# Nanobody substitutions against a PemK/MazF family toxin

The target is a bacterial type II toxin-antitoxin system PemK/MazF family toxin.

Target sequence: MSLFRFEQCQRRPVLIISNDDYNREFHDVVVCVLTSNQHKDSYSVALENDDLEIGVLPENSIVKAHKLFTIHQSKIIRKFSLVKDEYFEQVAAKIRNLIEQ

Starting nanobody, numbered sequentially along the chain: QVQLVESGGGLVQAGGSLRLSCAASGFTVRDNPNYWYRQAPGKEREWVAAISKGGGITRYADSVKGRFTISRDNAKNTVYLQMNSLKPEDTAVYYCNVLMPVDDGELDDYWGQGTQVTVSA

The two are predicted to dock like this:
Amino acid sequence: MSLFRFEQCQRRPVLIISNDDYNREFHDVVVCVLTSNQHKDSYSVALENDDLEIGVLPENSIVKAHKLFTIHQSKIIRKFSLVKDEYFEQVAAKIRNLIEQ
Amino acid sequence: QVQLVESGGGLVQAGGSLRLSCAASGFTVRDNPNYWYRQAPGKEREWVAAISKGGGITRYADSVKGRFTISRDNAKNTVYLQMNSLKPEDTAVYYCNVLMPVDDGELDDYWGQGTQVTVSA
């Protein structure tokens, strides 16, 4: 599984959660919002430098696993970091919980 | 106004060393993460090294680990990349970058002009 994180189109960081097969087939990617706000809920996953495989964080962040949307790939300016697989699984688990009946 | 100016590039034989400098103005290097990227002809720009704000964490691409060291001098407001044991595949334009937090989770993205490093066999 490949993980991408980009911002700068609206100058905001996002975590790409759609898989590589999806991203190759479609012009959009599915993303979660990153925020620097410290308000946490049951779908928040704290993101720290130790959660990164590549790069460093500009600031302490939270991924909101319930705030998903699509972005056209042309709006992604660049990737600046990659989260560890363990971290991505925490986000994925929250998303699965969101959509379980 | 934010500016980043790289220097210290040049032509060097394989096995040699270079130190790149990134002189910063309009912000304080200590208070922001700093990055080095490089771009070889016909290739995408790739990440090389990063240093966290405060300097507590440094990270490197696998291709340069053990050979390159990112550092900074806060008094001179300058970021460095020490490059040892250089290889022909290190030939690229090297860029200094800062990804600066601004209001409400937004980030400003600043780049230097780049400095050419050429490593001959």

Every structure and binding outcome here is a prediction from a modeled complex, not a measurement.

## 1. E106N/L107V

Assuming the binder acquires E106N/L107V in CDR3, the complex is predicted to be more stable, and this becomes the baseline. E106 only grazes the target's Q10–R12 strand, whereas N106 hydrogen-bonds to R12. V107 keeps the leucine's main-chain hydrogen bond to target R11 and its contacts with P13 and P58, and also nestles against R11. A closer fit along the strand probably helps, though either substitution could be responsible.

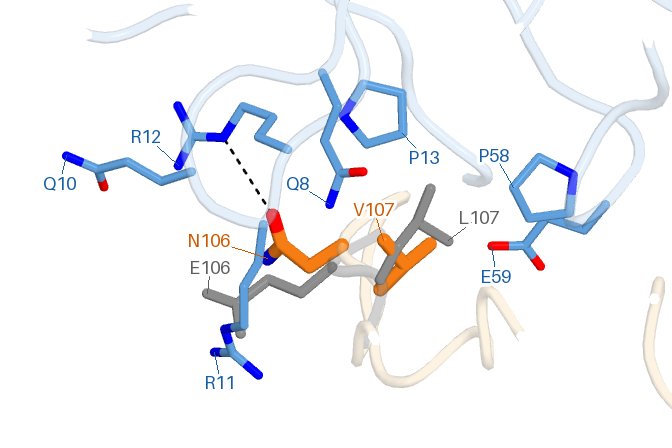
E106N/L107V beside target R11, R12, P13 and P58, with old side chains gray, new ones orange and target residues blue. Each close-up shows one of several predicted models, with close polar atoms joined by dashes; the text counts only contacts that most of the models share.

## 2. L99M/D104G/D108S

As for L99M/D104G/D108S, the model has it binding just like the baseline, which stays. In CDR3, M99 keeps the leucine's nonpolar contacts with target P58 and F80 and reaches L3. Position 104 trades a hydrogen bond to target T35 for a main-chain one to R12. S108 brushes target C9 and Q10, while V107 loses target P13. These small exchanges may cancel.

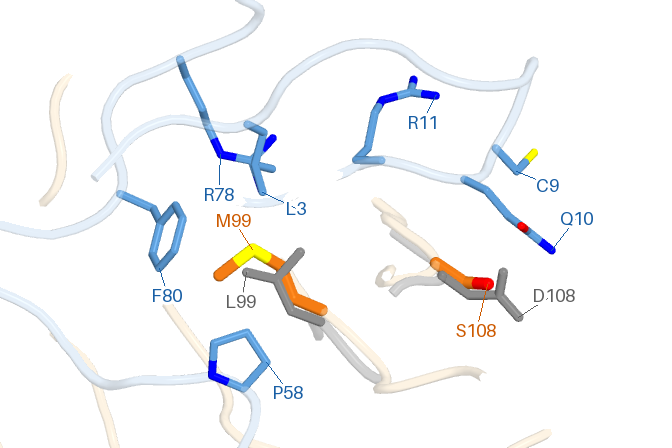
L99M and D108S with target L3, C9, Q10, P58 and F80.

## 3. G55S/D104G/D108S

Applied to this binder, G55S/D104G/D108S is predicted to benefit binding, and all three carry forward. The contacts hardly explain why. Binder positions 55, in CDR2, and 108 have no steady partner before or after, and G104 gives up the bond to target T35, merely skimming R12 and S36. Elsewhere, binder R59 settles against target G55, so the effect may be indirect.

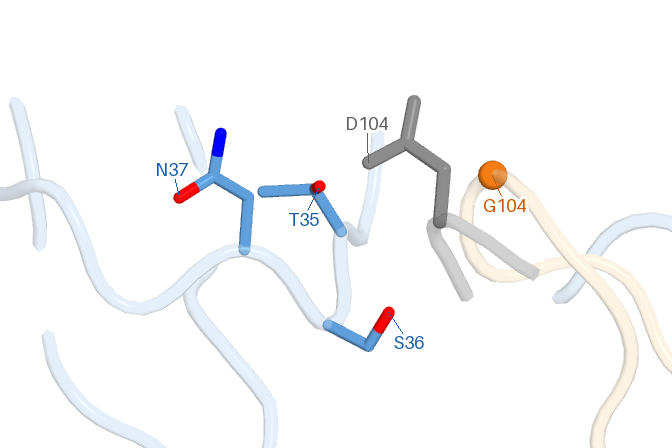
D104G near target T35, S36 and N37.

## 4. S52A/N106E/V107L

Engineered into the baseline, S52A/N106E/V107L greatly loosens predicted binding and is dropped. Locally it looks reasonable: A52 in CDR2 still meets target V56, E106 forms a salt bridge with R12, and L107 exchanges side-chain contact with R11 for P13 and F80. But binder I57 leaves target N49, and binder R59 loses target L52 and its hydrogen bond to G55. Restoring the original CDR3 pair may shift the binder at CDR2's expense.

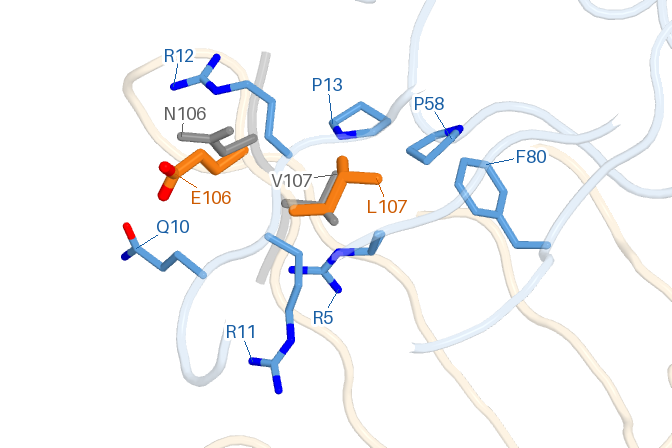
N106E and V107L with target R11, R12, P13, P58 and F80.

## 5. K53R/N97Q/L99D

In simulations, K53R/N97Q/L99D binds far less favorably than the baseline, with no reliable placement on the target. In the baseline, CDR2's K53 is peripheral, while in CDR3 N97 hydrogen-bonds to target R78 and L99 covers L3, P58 and F80. Burying a carboxylate against that nonpolar patch is the likeliest problem, although the longer Q97 could also miss R78.

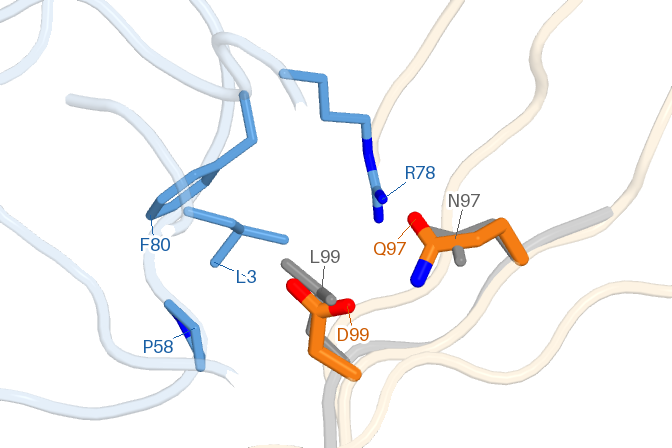
N97Q and L99D, laid onto the earlier design's pose, with target L3, P58, R78 and F80.

## 6. S52A/M100I

With S52A/M100I, the complex is expected to be as stable as before, so the baseline stands. Alanine meets target V56 as serine does, suggesting the hydroxyl is dispensable. CDR3 position 100 has no steady contact either way. Binder I57 again leaves target N49, now without apparent cost, which points toward the CDR3 pair as the trouble in candidate 4.

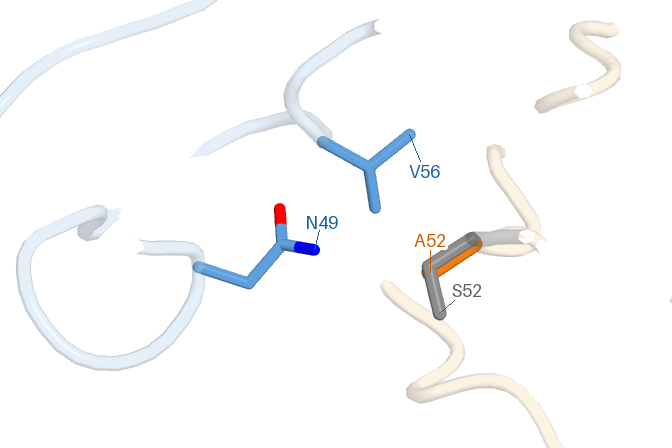
S52A with target N49 and V56.

## 7. D31S/S52G/N106R

For D31S/S52G/N106R, the prediction is looser binding, and the baseline is kept. CDR1 position 31 remains out of steady contact, and G52, lacking a side chain, almost loses target V56. R106 reaches target F6 but replaces the hydrogen bond to R12 with a nearby like charge. Repulsion, poorer packing or both could outweigh a new bond from binder R59 to the backbone of target L52.

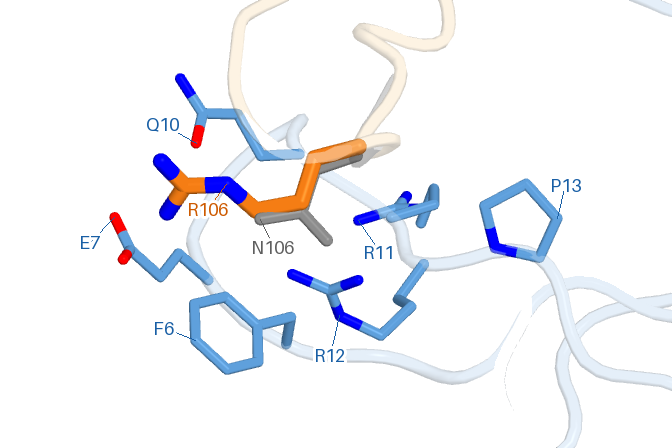
N106R among target F6, R11 and R12.

## 8. P101A/G104K/G105Y

In this binder's CDR3, P101A/G104K/G105Y is predicted to be neutral and is not kept. K104 makes main-chain hydrogen bonds to target T35 and S36 and touches N37. Y105 lies against target R12, V33 and T35, and binder K53 gains a salt bridge with E59. A101 keeps target E59 but loses P58. Either that loss offsets the gains, or these peripheral contacts are worth little.

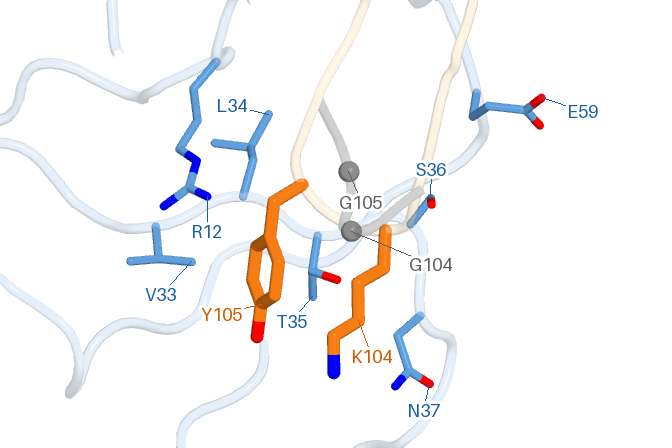
G104K and G105Y with target R12, V33, T35, S36 and N37.

## 9. P33V/I51F/R59D

Introduced into the baseline, P33V/I51F/R59D sharply weakens predicted binding, and the model cannot dock it convincingly. In the baseline, CDR1's P33 rests on target P58 and CDR2's I51 only grazes V56. R59, also in CDR2, hydrogen-bonds to the backbone of target N49 and G55 and lies along L52 and I54. Aspartate is too short to follow that path and cannot donate to carbonyls, making R59D the leading suspect.

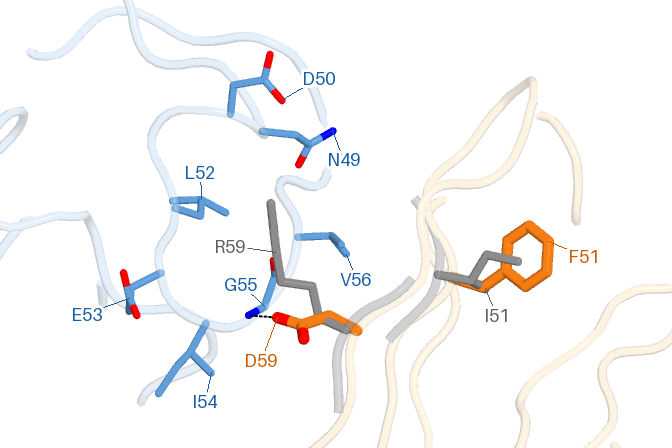
I51F and R59D with target N49, L52, I54, G55 and V56.

## 10. I51L/I57V/V107A

In the modeling, I51L/I57V/V107A binds much less favorably than the baseline, and its position is uncertain. The substitutions look mild, but V57 shortens a side chain touching target N49, and A107 strips away the branches that meet R11 and P58. Since the N49 contact proved expendable in candidate 6, I suspect V107A, though it is not isolated.

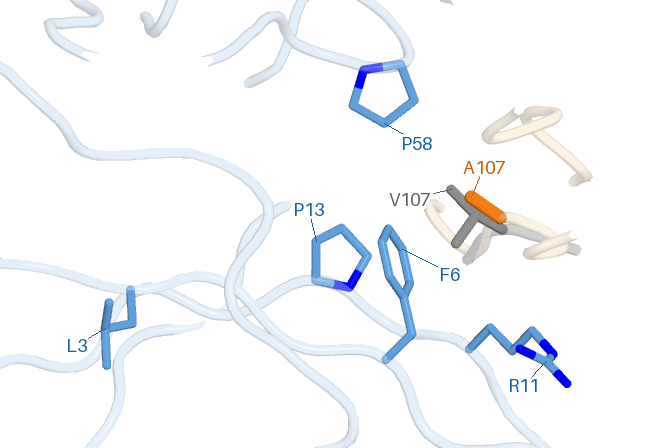
V107A with target R11, P13 and P58.

## 11. I57H/R59F

If the binder takes on I57H/R59F, the computed complex becomes far less stable. H57 finds no steady partner. F59 leans on target G55 and V56, but a phenyl ring cannot replace the arginine's hydrogen bonds to the N49 and G55 backbone. Binder W47 and A50 also lose target G55, suggesting that the arginine helps seat this whole face against the loop.

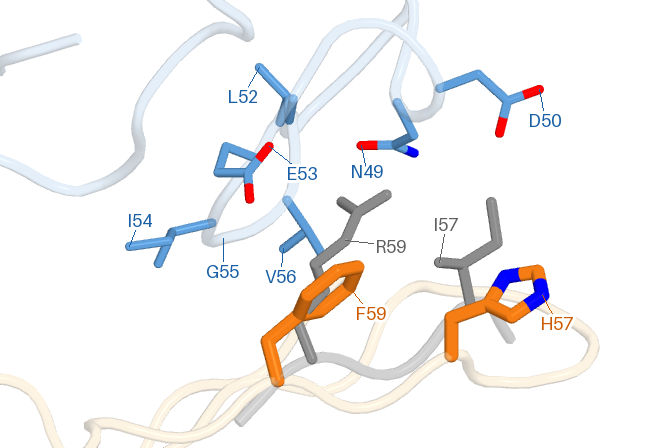
I57H and R59F with target N49, L52, G55 and V56.

## 12. P33W/Y35V/R59L

Turning to P33W/Y35V/R59L, predicted binding is much looser, and no trustworthy arrangement emerges. In the baseline, CDR1's Y35 both lies against target V56 and hydrogen-bonds to its backbone. V35 and L59 remove side-chain hydrogen bonding to the target's main chain, while W33 puts a large ring where proline meets target P58. Any of these could be enough.

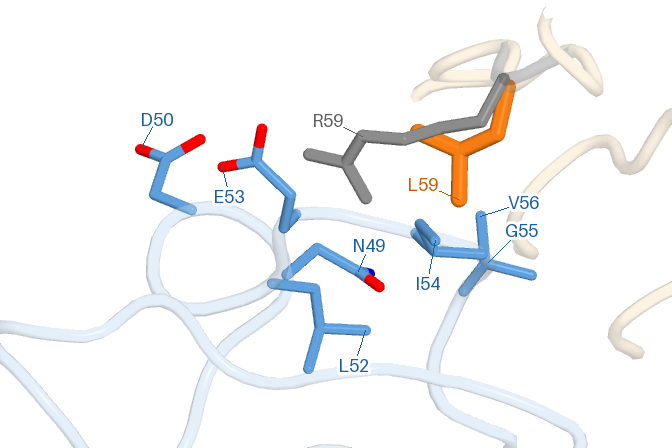
R59L, laid onto the earlier design's pose, with target N49, L52, I54 and G55.

## 13. P33K/Y35H/S52V

Applied to the baseline, P33K/Y35H/S52V is predicted to be highly detrimental, again leaving the binding mode unresolved. K33 brings a long, charged chain to the spot beside target P58, H35 may fall short of the V56 backbone, and V52 adds bulk next to V56. Even with binder R59 retained, this snug region seems intolerant of such reshaping.

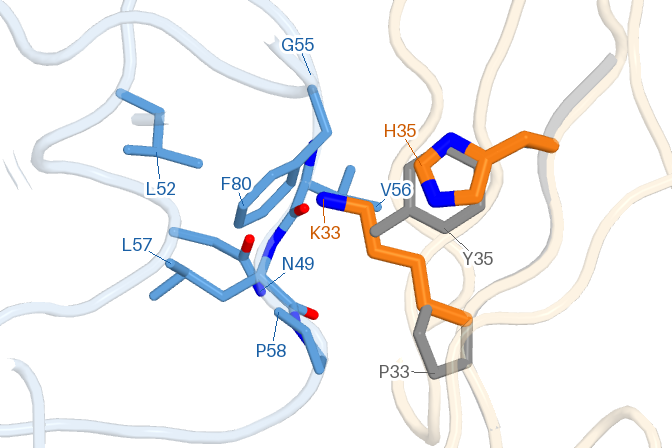
P33K and Y35H, laid onto the earlier design's pose, with target V56, L57 and P58.

## 14. D31S/P33A/S52A

Built into the baseline, D31S/P33A/S52A tightens predicted binding and becomes the new baseline. S31, like the aspartate, has no steady contact. A33 trades proline's contact with target P58 for a light touch along V56, L57 and P58. A52 keeps target V56, and binder I57 leaves N49. No added bond explains the gain; perhaps small side chains let the target loop settle more comfortably.

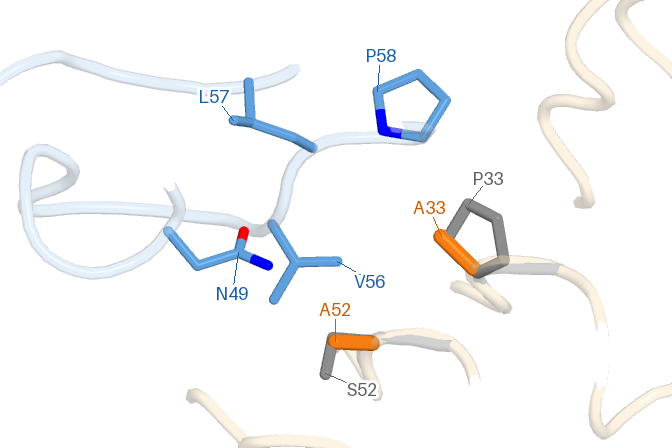
P33A and S52A with target N49, V56, L57 and P58.

## 15. P101L/N106S/D109N

In simulations, the CDR3 variant P101L/N106S/D109N binds far less favorably than the baseline. L101 loses target P58, and S106 loses the hydrogen bond to R12. D109 forms salt bridges with target R11 and R78, whereas neutral N109 keeps only a hydrogen bond to R78. Binder L99 also slips off target P58, and V107 loses side-chain contact with R11. New contacts, including binder K53's salt bridge with target E59, apparently cannot compensate.

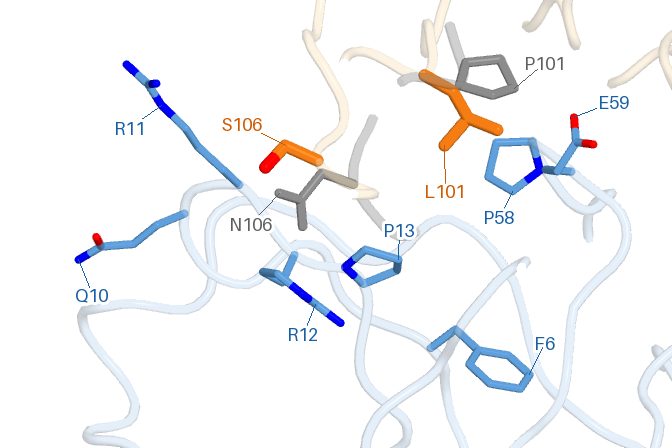
P101L and N106S with target R11, R12, P58 and E59.

## 16. I51L/V107A/D109H

Once the binder carries I51L/V107A/D109H, the complex is predicted to be much less stable, with no dependable orientation. I51 is marginal to the interface, but A107 removes nonpolar bulk beside target R11 and P58, and H109 removes the negative charge between R11 and R78. Both CDR3 substitutions plausibly undermine the same attachment around R11.

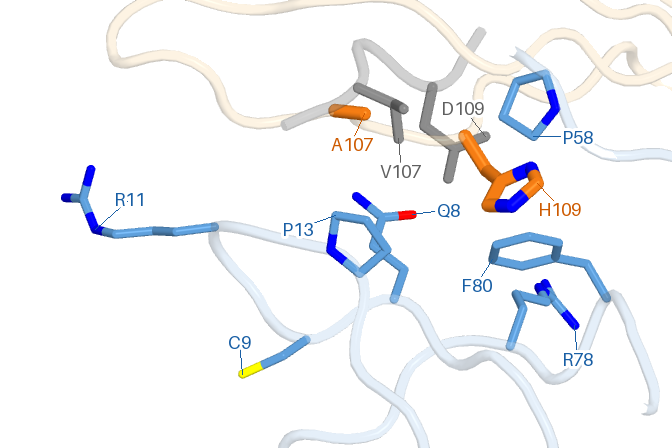
V107A and D109H with target R11, P58 and R78.

## 17. L99M/M100I

With L99M/M100I, modeled binding matches the baseline, which is retained. M99 keeps target P58 and F80 but loses L3, I100 stays out of steady contact, and binder N106 gains a contact with target R11. As in candidate 2, methionine seems an adequate nonpolar stand-in for leucine.

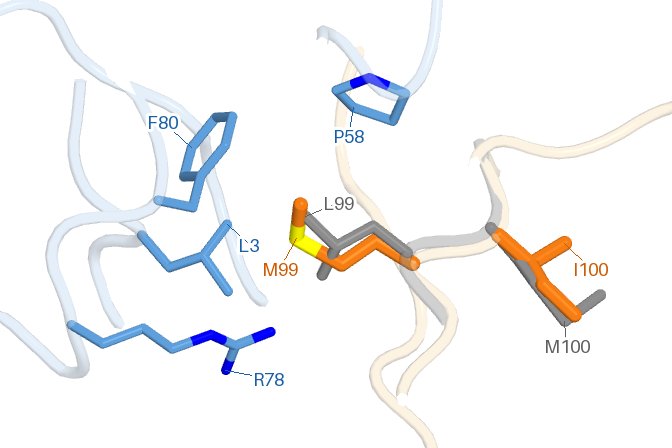
L99M and M100I with target L3, P58 and F80.

## 18. I51L/G104Q

On this binder, I51L/G104Q is predicted to be neutral, and the baseline holds. L51 grazes target V56 just as isoleucine does. Q104 gains a main-chain hydrogen bond to target R12, and binder R59 one to the L52 backbone, without evident benefit. Tolerance of I51L here strengthens the case against V107A, which candidates 10 and 16 also share.

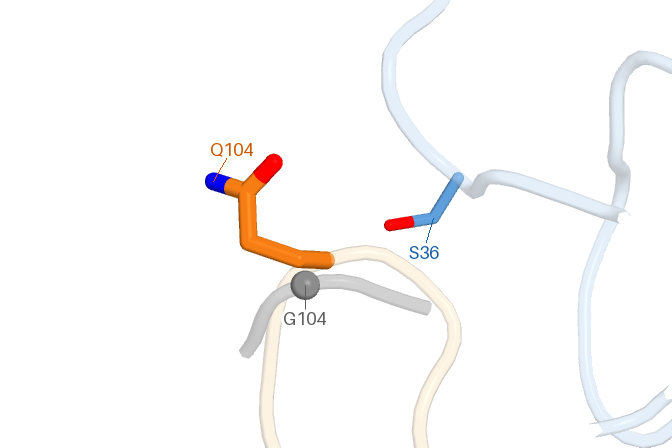
G104Q near target S36.

## The final design

Candidate 14 is the best overall, with a confidently modeled interface and far better predicted binding than the start. It carries D31S/P33A/S52A/G55S/D104G/E106N/L107V/D108S.

Final sequence: QVQLVESGGGLVQAGGSLRLSCAASGFTVRSNANYWYRQAPGKEREWVAAIAKGSGITRYADSVKGRFTISRDNAKNTVYLQMNSLKPEDTAVYYCNVLMPVDGGNVSDYWGQGTQVTVSA

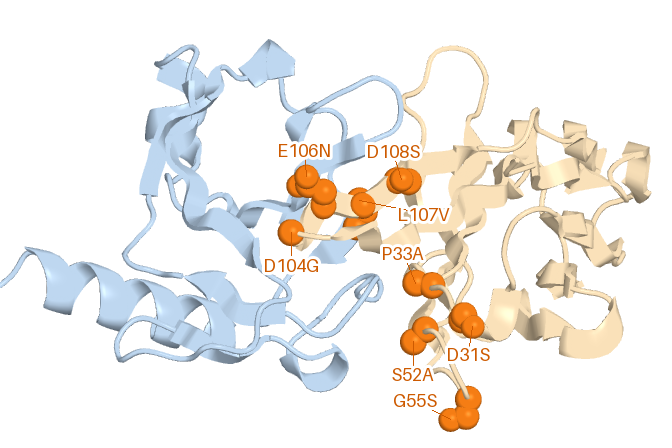
The final complex, with the target pale blue, the binder pale orange and side chains that differ from the start as orange spheres.

## What this target wants

Substitutions always came in groups, so individual preferences remain inferences. Along the target's N49–P58 stretch, the predictions favor binder side chains that hydrogen-bond to exposed backbone, R59 and Y35, supported by nonpolar contact from W47 and A50. Small residues suit binder positions 33 and 52, with alanine at both in the best design.

The target's P58/F80 patch favors leucine or methionine at binder position 99, with P101 alongside. Its arginines favor polar or acidic partners: N106 for R12, D109 between R11 and R78, and N97 and framework Y37 for R78, against which W111 also rests. Valine appears the best fit tried at binder position 107, whose main chain bonds to target R11.

The predictions argue against replacing binder R59, Y35 or D109, enlarging position 33, putting charge at 99 or 106, and shrinking 107 to alanine. Binder positions 100 and 104 look permissive, but extra contacts around 104 and 105 bring no predicted gain.